The target is an ArsR family transcriptional regulator from Candidatus Nanopusillus sp.

Target sequence: MVRDLIMNILEEKREITLNELVKASKLHYGVLKRIIENLVMEGKVEIERKKNVHKQKKYELIVKLVT

Starting nanobody, numbered sequentially along the chain: DVQLVESGGGLVQAGGSLRVSCAASGRTSSNVFIGWFRQAPGKEREFVAAINWSDGSTYYADSVKGRFTISRDSAKNTVYLQMNSLKPEDTAVYYCAAMIGIKYGDGYELESPRYWGQGTQVTVSS

All structures and binding outcomes here are computed rather than measured, so experiments might tell a different story.

## Mutant 1

We begin with two replacements in the nanobody, S to Q at position 29 in CDR1 and I to L at position 102 in CDR3. This mutant is predicted to associate with the target less readily than our reference, the starting design.

In the reference, S29 hydrogen-bonds to the backbone of target V40, and I102 rests against target I47, E48, R49 and L61. The mutant has no reliable binding pose. Glutamine may be too long, or leucine may branch in the wrong place, and we keep neither.

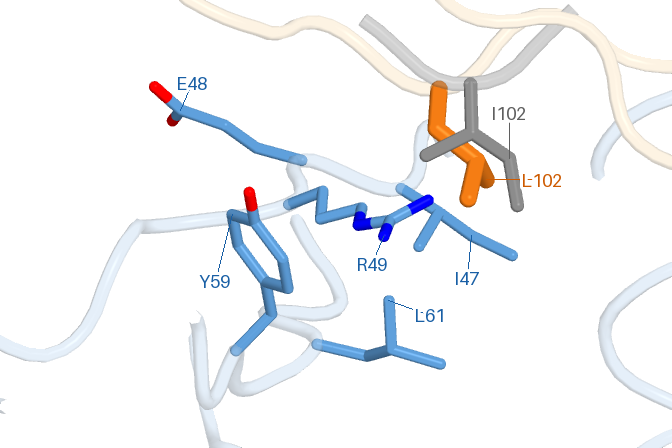
I to L at position 102 near target I47, E48, R49 and L61, with the old side chain gray, the new one orange and target residues blue. Here and below, any dashes link polar atoms that lie close in one sampled model; the text follows the consensus of the predictions, so the two can differ.

## Mutant 2

Next we try S to A at position 29 and R to L at position 114, in CDR3. The predicted effect on binding is favorable.

Binder R114 lay against target E37 and M41, with a salt bridge to E37 and a hydrogen bond to N38. Leucine gives up those polar bonds and nestles against R34, E37 and M41, suggesting that this helix face welcomes a compact hydrophobic group. A29 loses serine's hydrogen bond and only grazes the target.

Elsewhere, binder N31 lets go of V40 and I47, while binder K103 gains a backbone hydrogen bond to I47 and Y115 bonds to N38. Both replacements enter the new reference.

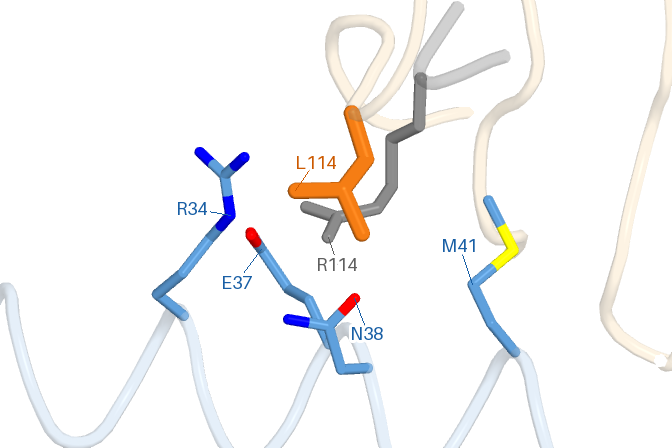
R to L at position 114, with target R34, E37, N38 and M41.

## Mutant 3

Now we change K to H at position 103, L to T at 114 and Y to L at 115, all in CDR3. Predicted affinity goes down sharply.

Binder K103 pairs its backbone with target I47 and R49 and leans on E48. Binder L114 and Y115 both cover M41. Threonine offers less hydrophobic surface, and leucine cannot make tyrosine's hydrogen bond to N38. With no dependable pose we cannot apportion the blame, and the reference stands.

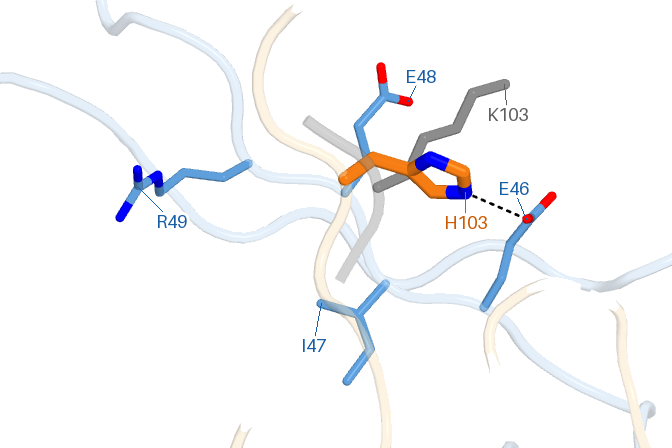
K to H at position 103, with target E46, I47, E48 and R49.

## Mutant 4

Here come three aromatics: R to Y at position 27 and T to W at 28 in CDR1, and K to F at 103. The prediction is a steep decline from the reference.

Binder R27 and T28 only brush target M41, and the mutant finds no convincing pose. The rings may crowd that edge, or phenylalanine may be a poor substitute for a positive charge near target E46 and E48. We drop all three.

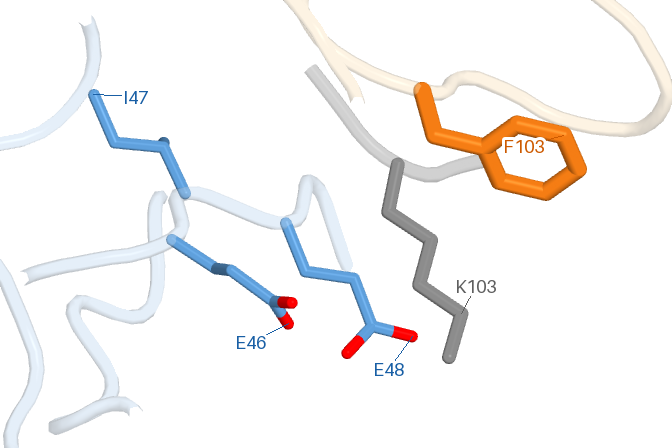
K to F at position 103, with target E46, I47 and E48.

## Mutant 5

We take I to V at position 100 and G to R at 101, in CDR3. Against the target, this mutant is predicted to perform far worse than the reference.

Binder I100 sits on target E37, V40 and M41, while G101 passes lightly by I47. Valine removes just one carbon, but arginine adds a long charged chain and restricts a flexible backbone. That makes arginine the likelier problem, though there is no trustworthy pose to inspect. The reference stays.

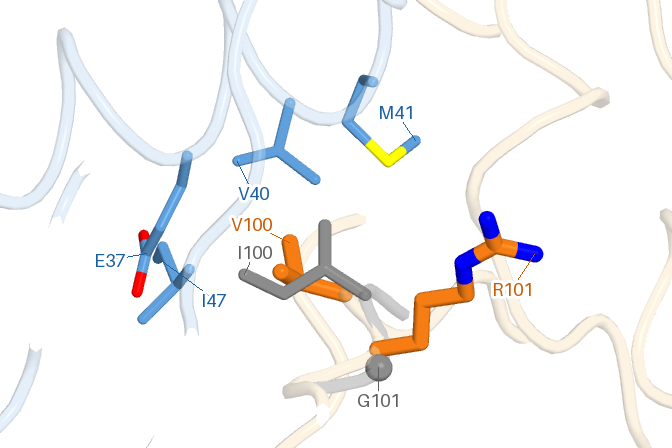
I to V at position 100 and G to R at 101, with target E37, V40, M41 and I47.

## Mutant 6

This mutant combines N to S at position 31 in CDR1 with M to I at 99 and K to R at 103 in CDR3. Modelled affinity turns out higher.

Binder N31 was only skimming the target, whereas S31 hydrogen-bonds to target E46. R103 keeps lysine's backbone pairing and its contact with E48, and adds a salt bridge to E46. Binder M99 hardly reached M41, and I99 makes no lasting contact. Engaging E46 is a plausible source of the gain, and all three replacements join the reference.

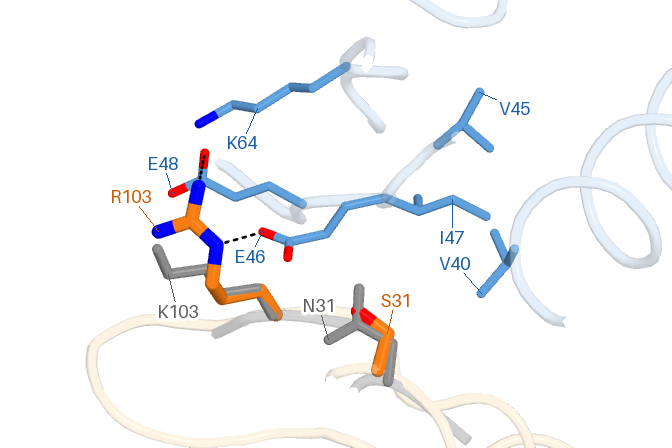
K to R at position 103 and N to S at 31, with target V40, V45, E46, I47 and E48.

## Mutant 7

Now consider R to H at position 27, L to F at 114 and Y to Q at 115. The mutant is expected to associate much less readily than the reference.

Binder H27 remains peripheral, and F114 covers target E37 and M41 as leucine did. Q115, however, loses tyrosine's hold on N38 and M41. Binder I100 also leaves M41, and S31 loses its bond to E46. New contacts from V32 to V40 and R103 to E46 apparently cannot compensate, so we keep the reference.

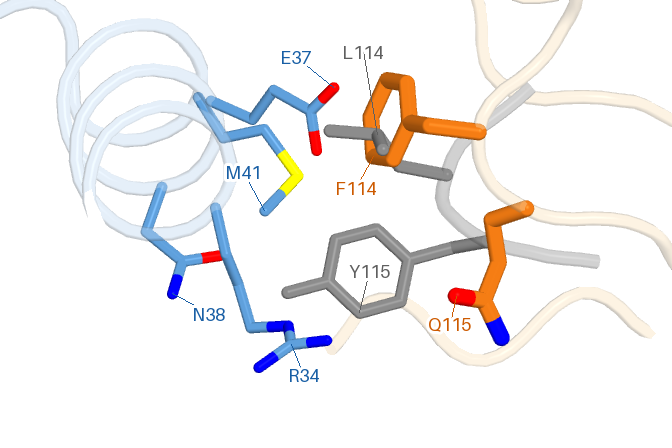
L to F at position 114 and Y to Q at 115, with target R34, E37, N38 and M41.

## Mutant 8

We change V to Y at position 32 in CDR1 and I to Y at 100. The computed effect on binding is unfavorable.

Binder Y32 meets target M41 as valine did. Y100 still lies on E37 and V40 and adds a hydrogen bond to E37, but it no longer reaches M41. Binder V2 loses M41 too, and S31 loses its bond to E46. The larger rings seem to disturb a close fit, and neither is kept.

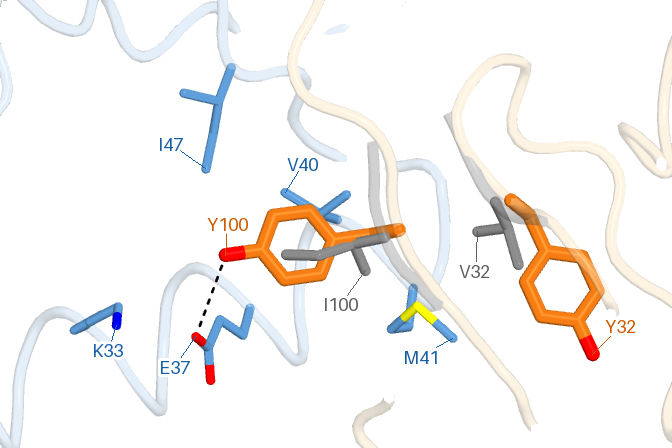
I to Y at position 100 and V to Y at 32, with target K33, E37, V40, M41 and I47.

## Mutant 9

Next are I to V at position 102 and R to E at 103. Predicted affinity falls a long way.

Valine shortens the binder side chain that spans target I47, E48, R49 and L61. Glutamate reverses the charge that paired with target E46, so it probably meets repulsion from E46 and E48. No reliable pose emerges, and the reference holds.

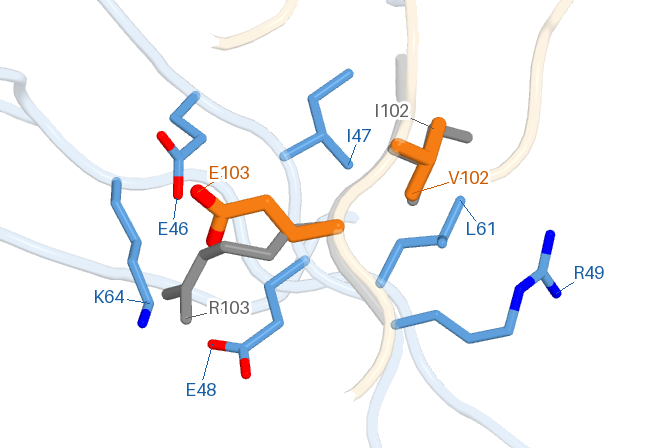
R to E at position 103 and I to V at 102, laid onto the reference pose, with target E46, I47, E48, R49 and L61.

## Mutant 10

We pair I to S at position 100 with Y to F at 108, also in CDR3. The modelled binding shows a large decline from the reference.

Binder Y108 scarcely meets target E46 and loses only a hydroxyl. Serine at 100, by contrast, puts a small polar group where isoleucine covered V40 and M41. That is the more likely cost, although the mutant's pose is too uncertain to confirm it. We take neither forward.

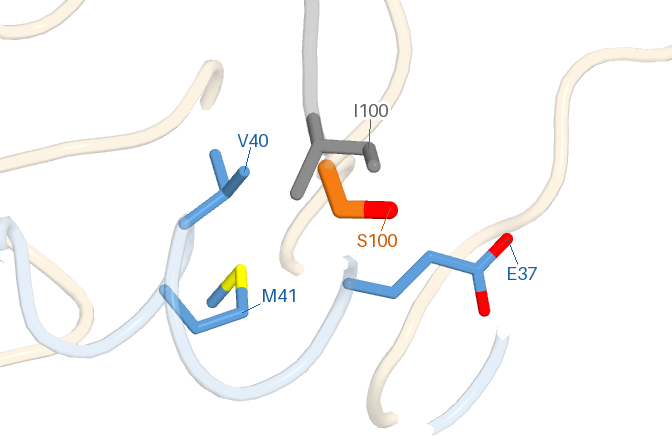
I to S at position 100, laid onto the reference pose, with target E37, V40 and M41.

## Mutant 11

Here we make R to W at position 27 and A to G at 98, at the base of CDR3. This mutant is predicted to perform worse than the reference.

Binder W27 settles against target M41, which arginine only grazed. G98 loses alanine's light touch on M41, and binder I102 comes away from L61. Glycine may loosen the loop, or tryptophan may shift the whole binder. The reference is unchanged.

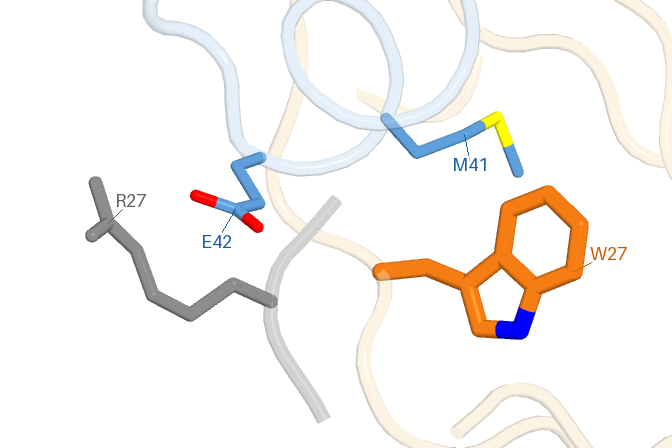
R to W at position 27, with target M41 and E42.

## Mutant 12

Now we introduce G to K at position 101 and Y to R at 104, in CDR3. Computed affinity turns out much lower.

Binder Y104 lies against target R49 and Y59 and hydrogen-bonds to Y59. Arginine there would put a positive charge beside R49. Lysine at 101 again replaces glycine with a long side chain next to target I47. Either could explain the lack of a credible pose, and both are discarded.

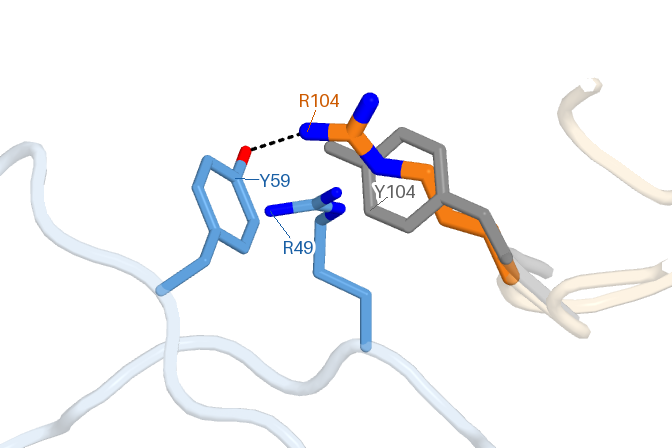
Y to R at position 104, with target R49 and Y59.

## Mutant 13

We try L to Y at position 114 and Y to F at 115. The mutant is predicted to associate less readily than the reference.

Binder Y114 keeps target M41 but loses E37. F115 lacks the hydroxyl that bonded to N38, and it slips off M41 as well. Binder S31 also loses its bond to E46. Tyrosine's hydroxyl may help hold the ring at 115 in place, and we stay with the reference.

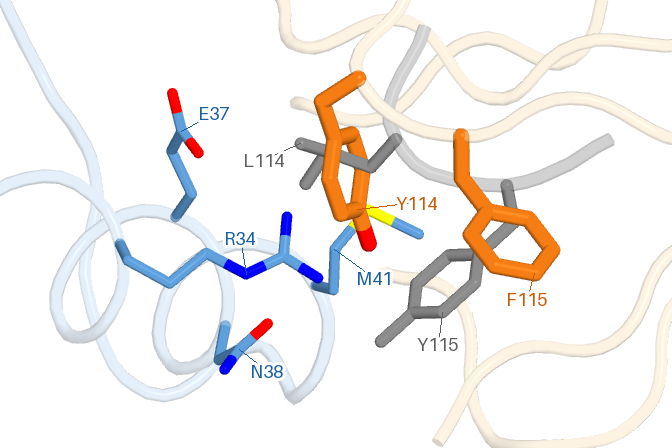
L to Y at position 114 and Y to F at 115, with target R34, E37, N38 and M41.

## Mutant 14

This mutant restores two starting residues, with A to S at position 29 and R to K at 103. The predicted effect on binding is essentially nil.

Binder S29 only skims target V40 and G43, without recovering its old hydrogen bond. K103 keeps the backbone pairing with I47 and R49 and the contact with E48, but the salt bridge to E46 goes, as does the bond from binder S31. Those links to E46 therefore look less important than they first seemed. The reference keeps A29 and R103.

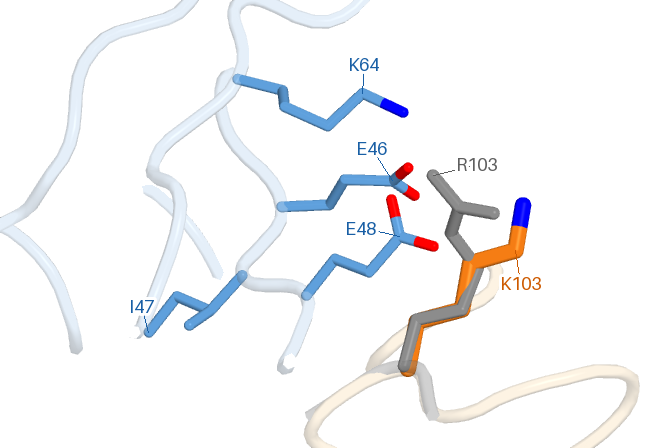
R to K at position 103, with target E46, I47 and E48.

## Mutant 15

Next come R to G at position 103 and E to Y at 109, in CDR3. Predicted affinity drops steeply.

Glycine removes the binder side chain lying on target E48 and may make the paired backbone too flexible. Tyrosine cannot reproduce the salt bridge from binder E109 to target R49. Both replacements affect the hold on the same strand, and no dependable pose is found. We keep the reference.

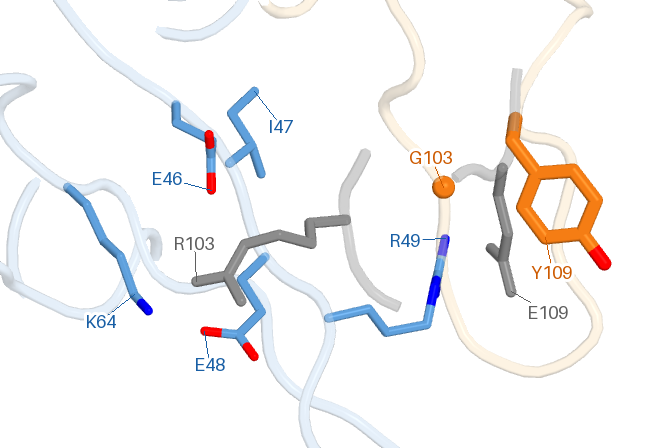
R to G at position 103 and E to Y at 109, laid onto the reference pose, with target E46, I47, E48 and R49.

## Mutant 16

We combine R to W at position 27, R to N at 103 and Y to Q at 104. The prediction is a major decline from the reference.

Binder position 27 is again at the fringe, near target M41. Asparagine at 103 is short and neutral beside the acidic E46 and E48, and glutamine removes the ring that rested on R49 and Y59. Without a reliable pose we cannot separate these effects, and none is carried forward.

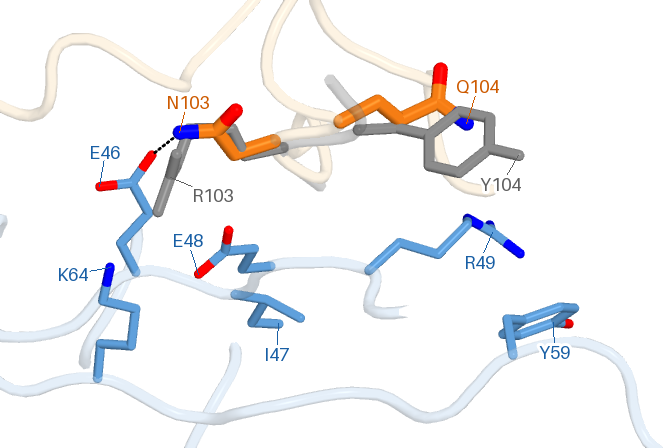
R to N at position 103 and Y to Q at 104, with target E46, I47, E48, R49 and Y59.

## Mutant 17

Now we make I to V at position 100 and Y to D at 104. Against the target, this mutant is predicted to perform better than the reference.

Binder V100 retains isoleucine's contacts with target E37, V40 and M41. Around it, binder V32 gains V40, A98 gains M41 and L114 gains N38, although Y115 leaves M41. The smaller side chain may let the helix sit closer, and its acceptance here points toward R101 as the trouble in mutant 5.

D104 gives up Y59 and only grazes R49, so the ring is evidently dispensable. A negative charge may suit the surroundings of R49, though no salt bridge appears. Both replacements enter the reference.

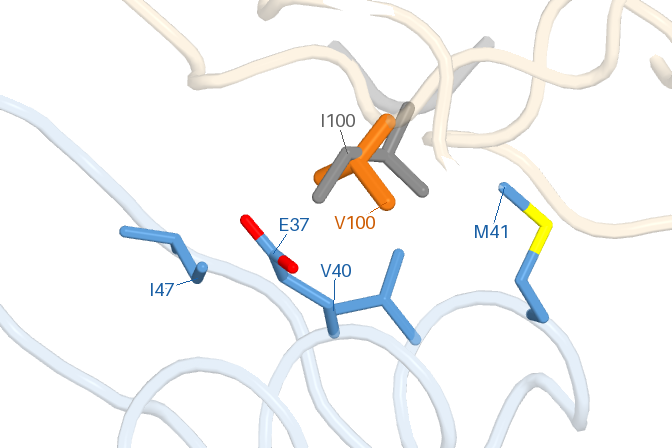
I to V at position 100, with target E37, V40, M41 and I47.

## Mutant 18

Here we have V to R at position 100, E to Y at 109 and Y to E at 115. Modelled affinity turns out far lower.

Arginine brings bulk and charge to the spot where binder V100 meets target V40 and M41. Tyrosine at 109 forfeits the salt bridge to R49, and glutamate replaces the binder tyrosine bonded to N38. The mutant has no convincing pose, so the reference remains.

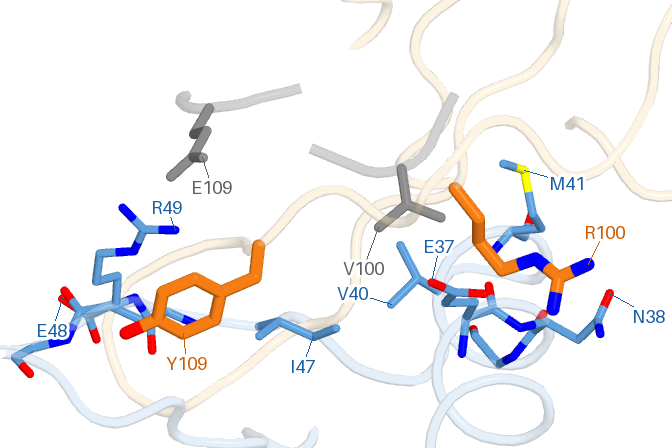
E to Y at position 109 and V to R at 100, laid onto the reference pose, with target E37, V40, M41 and R49.

## Mutant 19

We change E to V at position 111 and S to P at 112, in CDR3. The mutant is expected to associate less readily than the reference.

Binder E111 sits near the like charge of target E37 but also forms a salt bridge with K33. Valine removes both the repulsion and the attraction, and hardly reaches E37. Neither serine nor proline at 112 holds the target, though proline could reshape the loop. The salt bridge may be worth more than the repulsion costs, and we keep the reference.

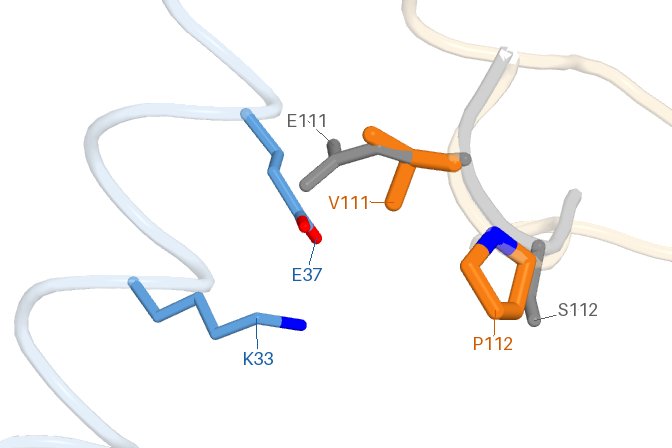
E to V at position 111 and S to P at 112, with target K33 and E37.

## What this target wants

The best design is mutant 17, carrying A29, S31, I99, V100, R103, D104 and L114. It is predicted to bind far better than the start, with moderate confidence in the modelled interface.

Final sequence: DVQLVESGGGLVQAGGSLRVSCAASGRTASSVFIGWFRQAPGKEREFVAAINWSDGSTYYADSVKGRFTISRDSAKNTVYLQMNSLKPEDTAVYYCAAIVGIRDGDGYELESPLYWGQGTQVTVSS

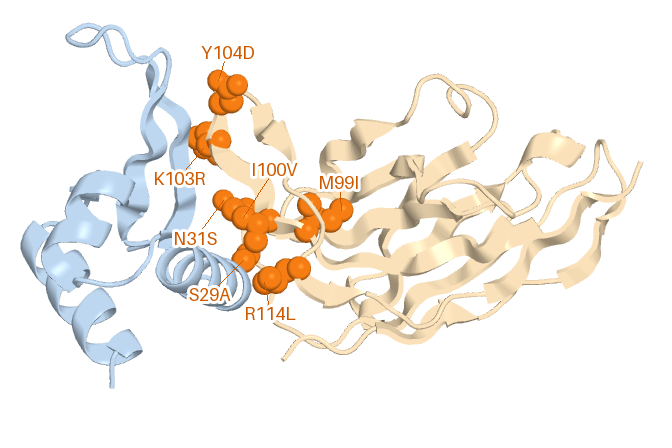
The whole final complex, with the target pale blue, the binder pale orange and side chains that differ from the start as orange spheres.

On the target's helix, the predictions favor compact hydrophobic side chains around V40 and M41, supplied by binder V32, A98, V100 and L114. They also favor tyrosine at binder position 115, hydrogen-bonded to target N38.

On the target's strand, they favor glycine at binder position 101, isoleucine at 102 reaching to target L61, and arginine or lysine at 103, its backbone paired with target I47 and R49. Binder S30 hydrogen-bonds to target E46, while the links from S31 and R103 to E46 are absent from the final model. Acidic residues complete the interface, with binder E109 pairing with target R49, E111 pairing with K33, and aspartate accepted at 104.

The predictions disfavor bulky or polar residues at binder position 100, long basic ones at 101, loss of the positive charge at 103 or the acids at 109 and 111, and extra aromatic rings in CDR1 or at 114. Since every mutant carries several replacements, these preferences are inferences from combinations.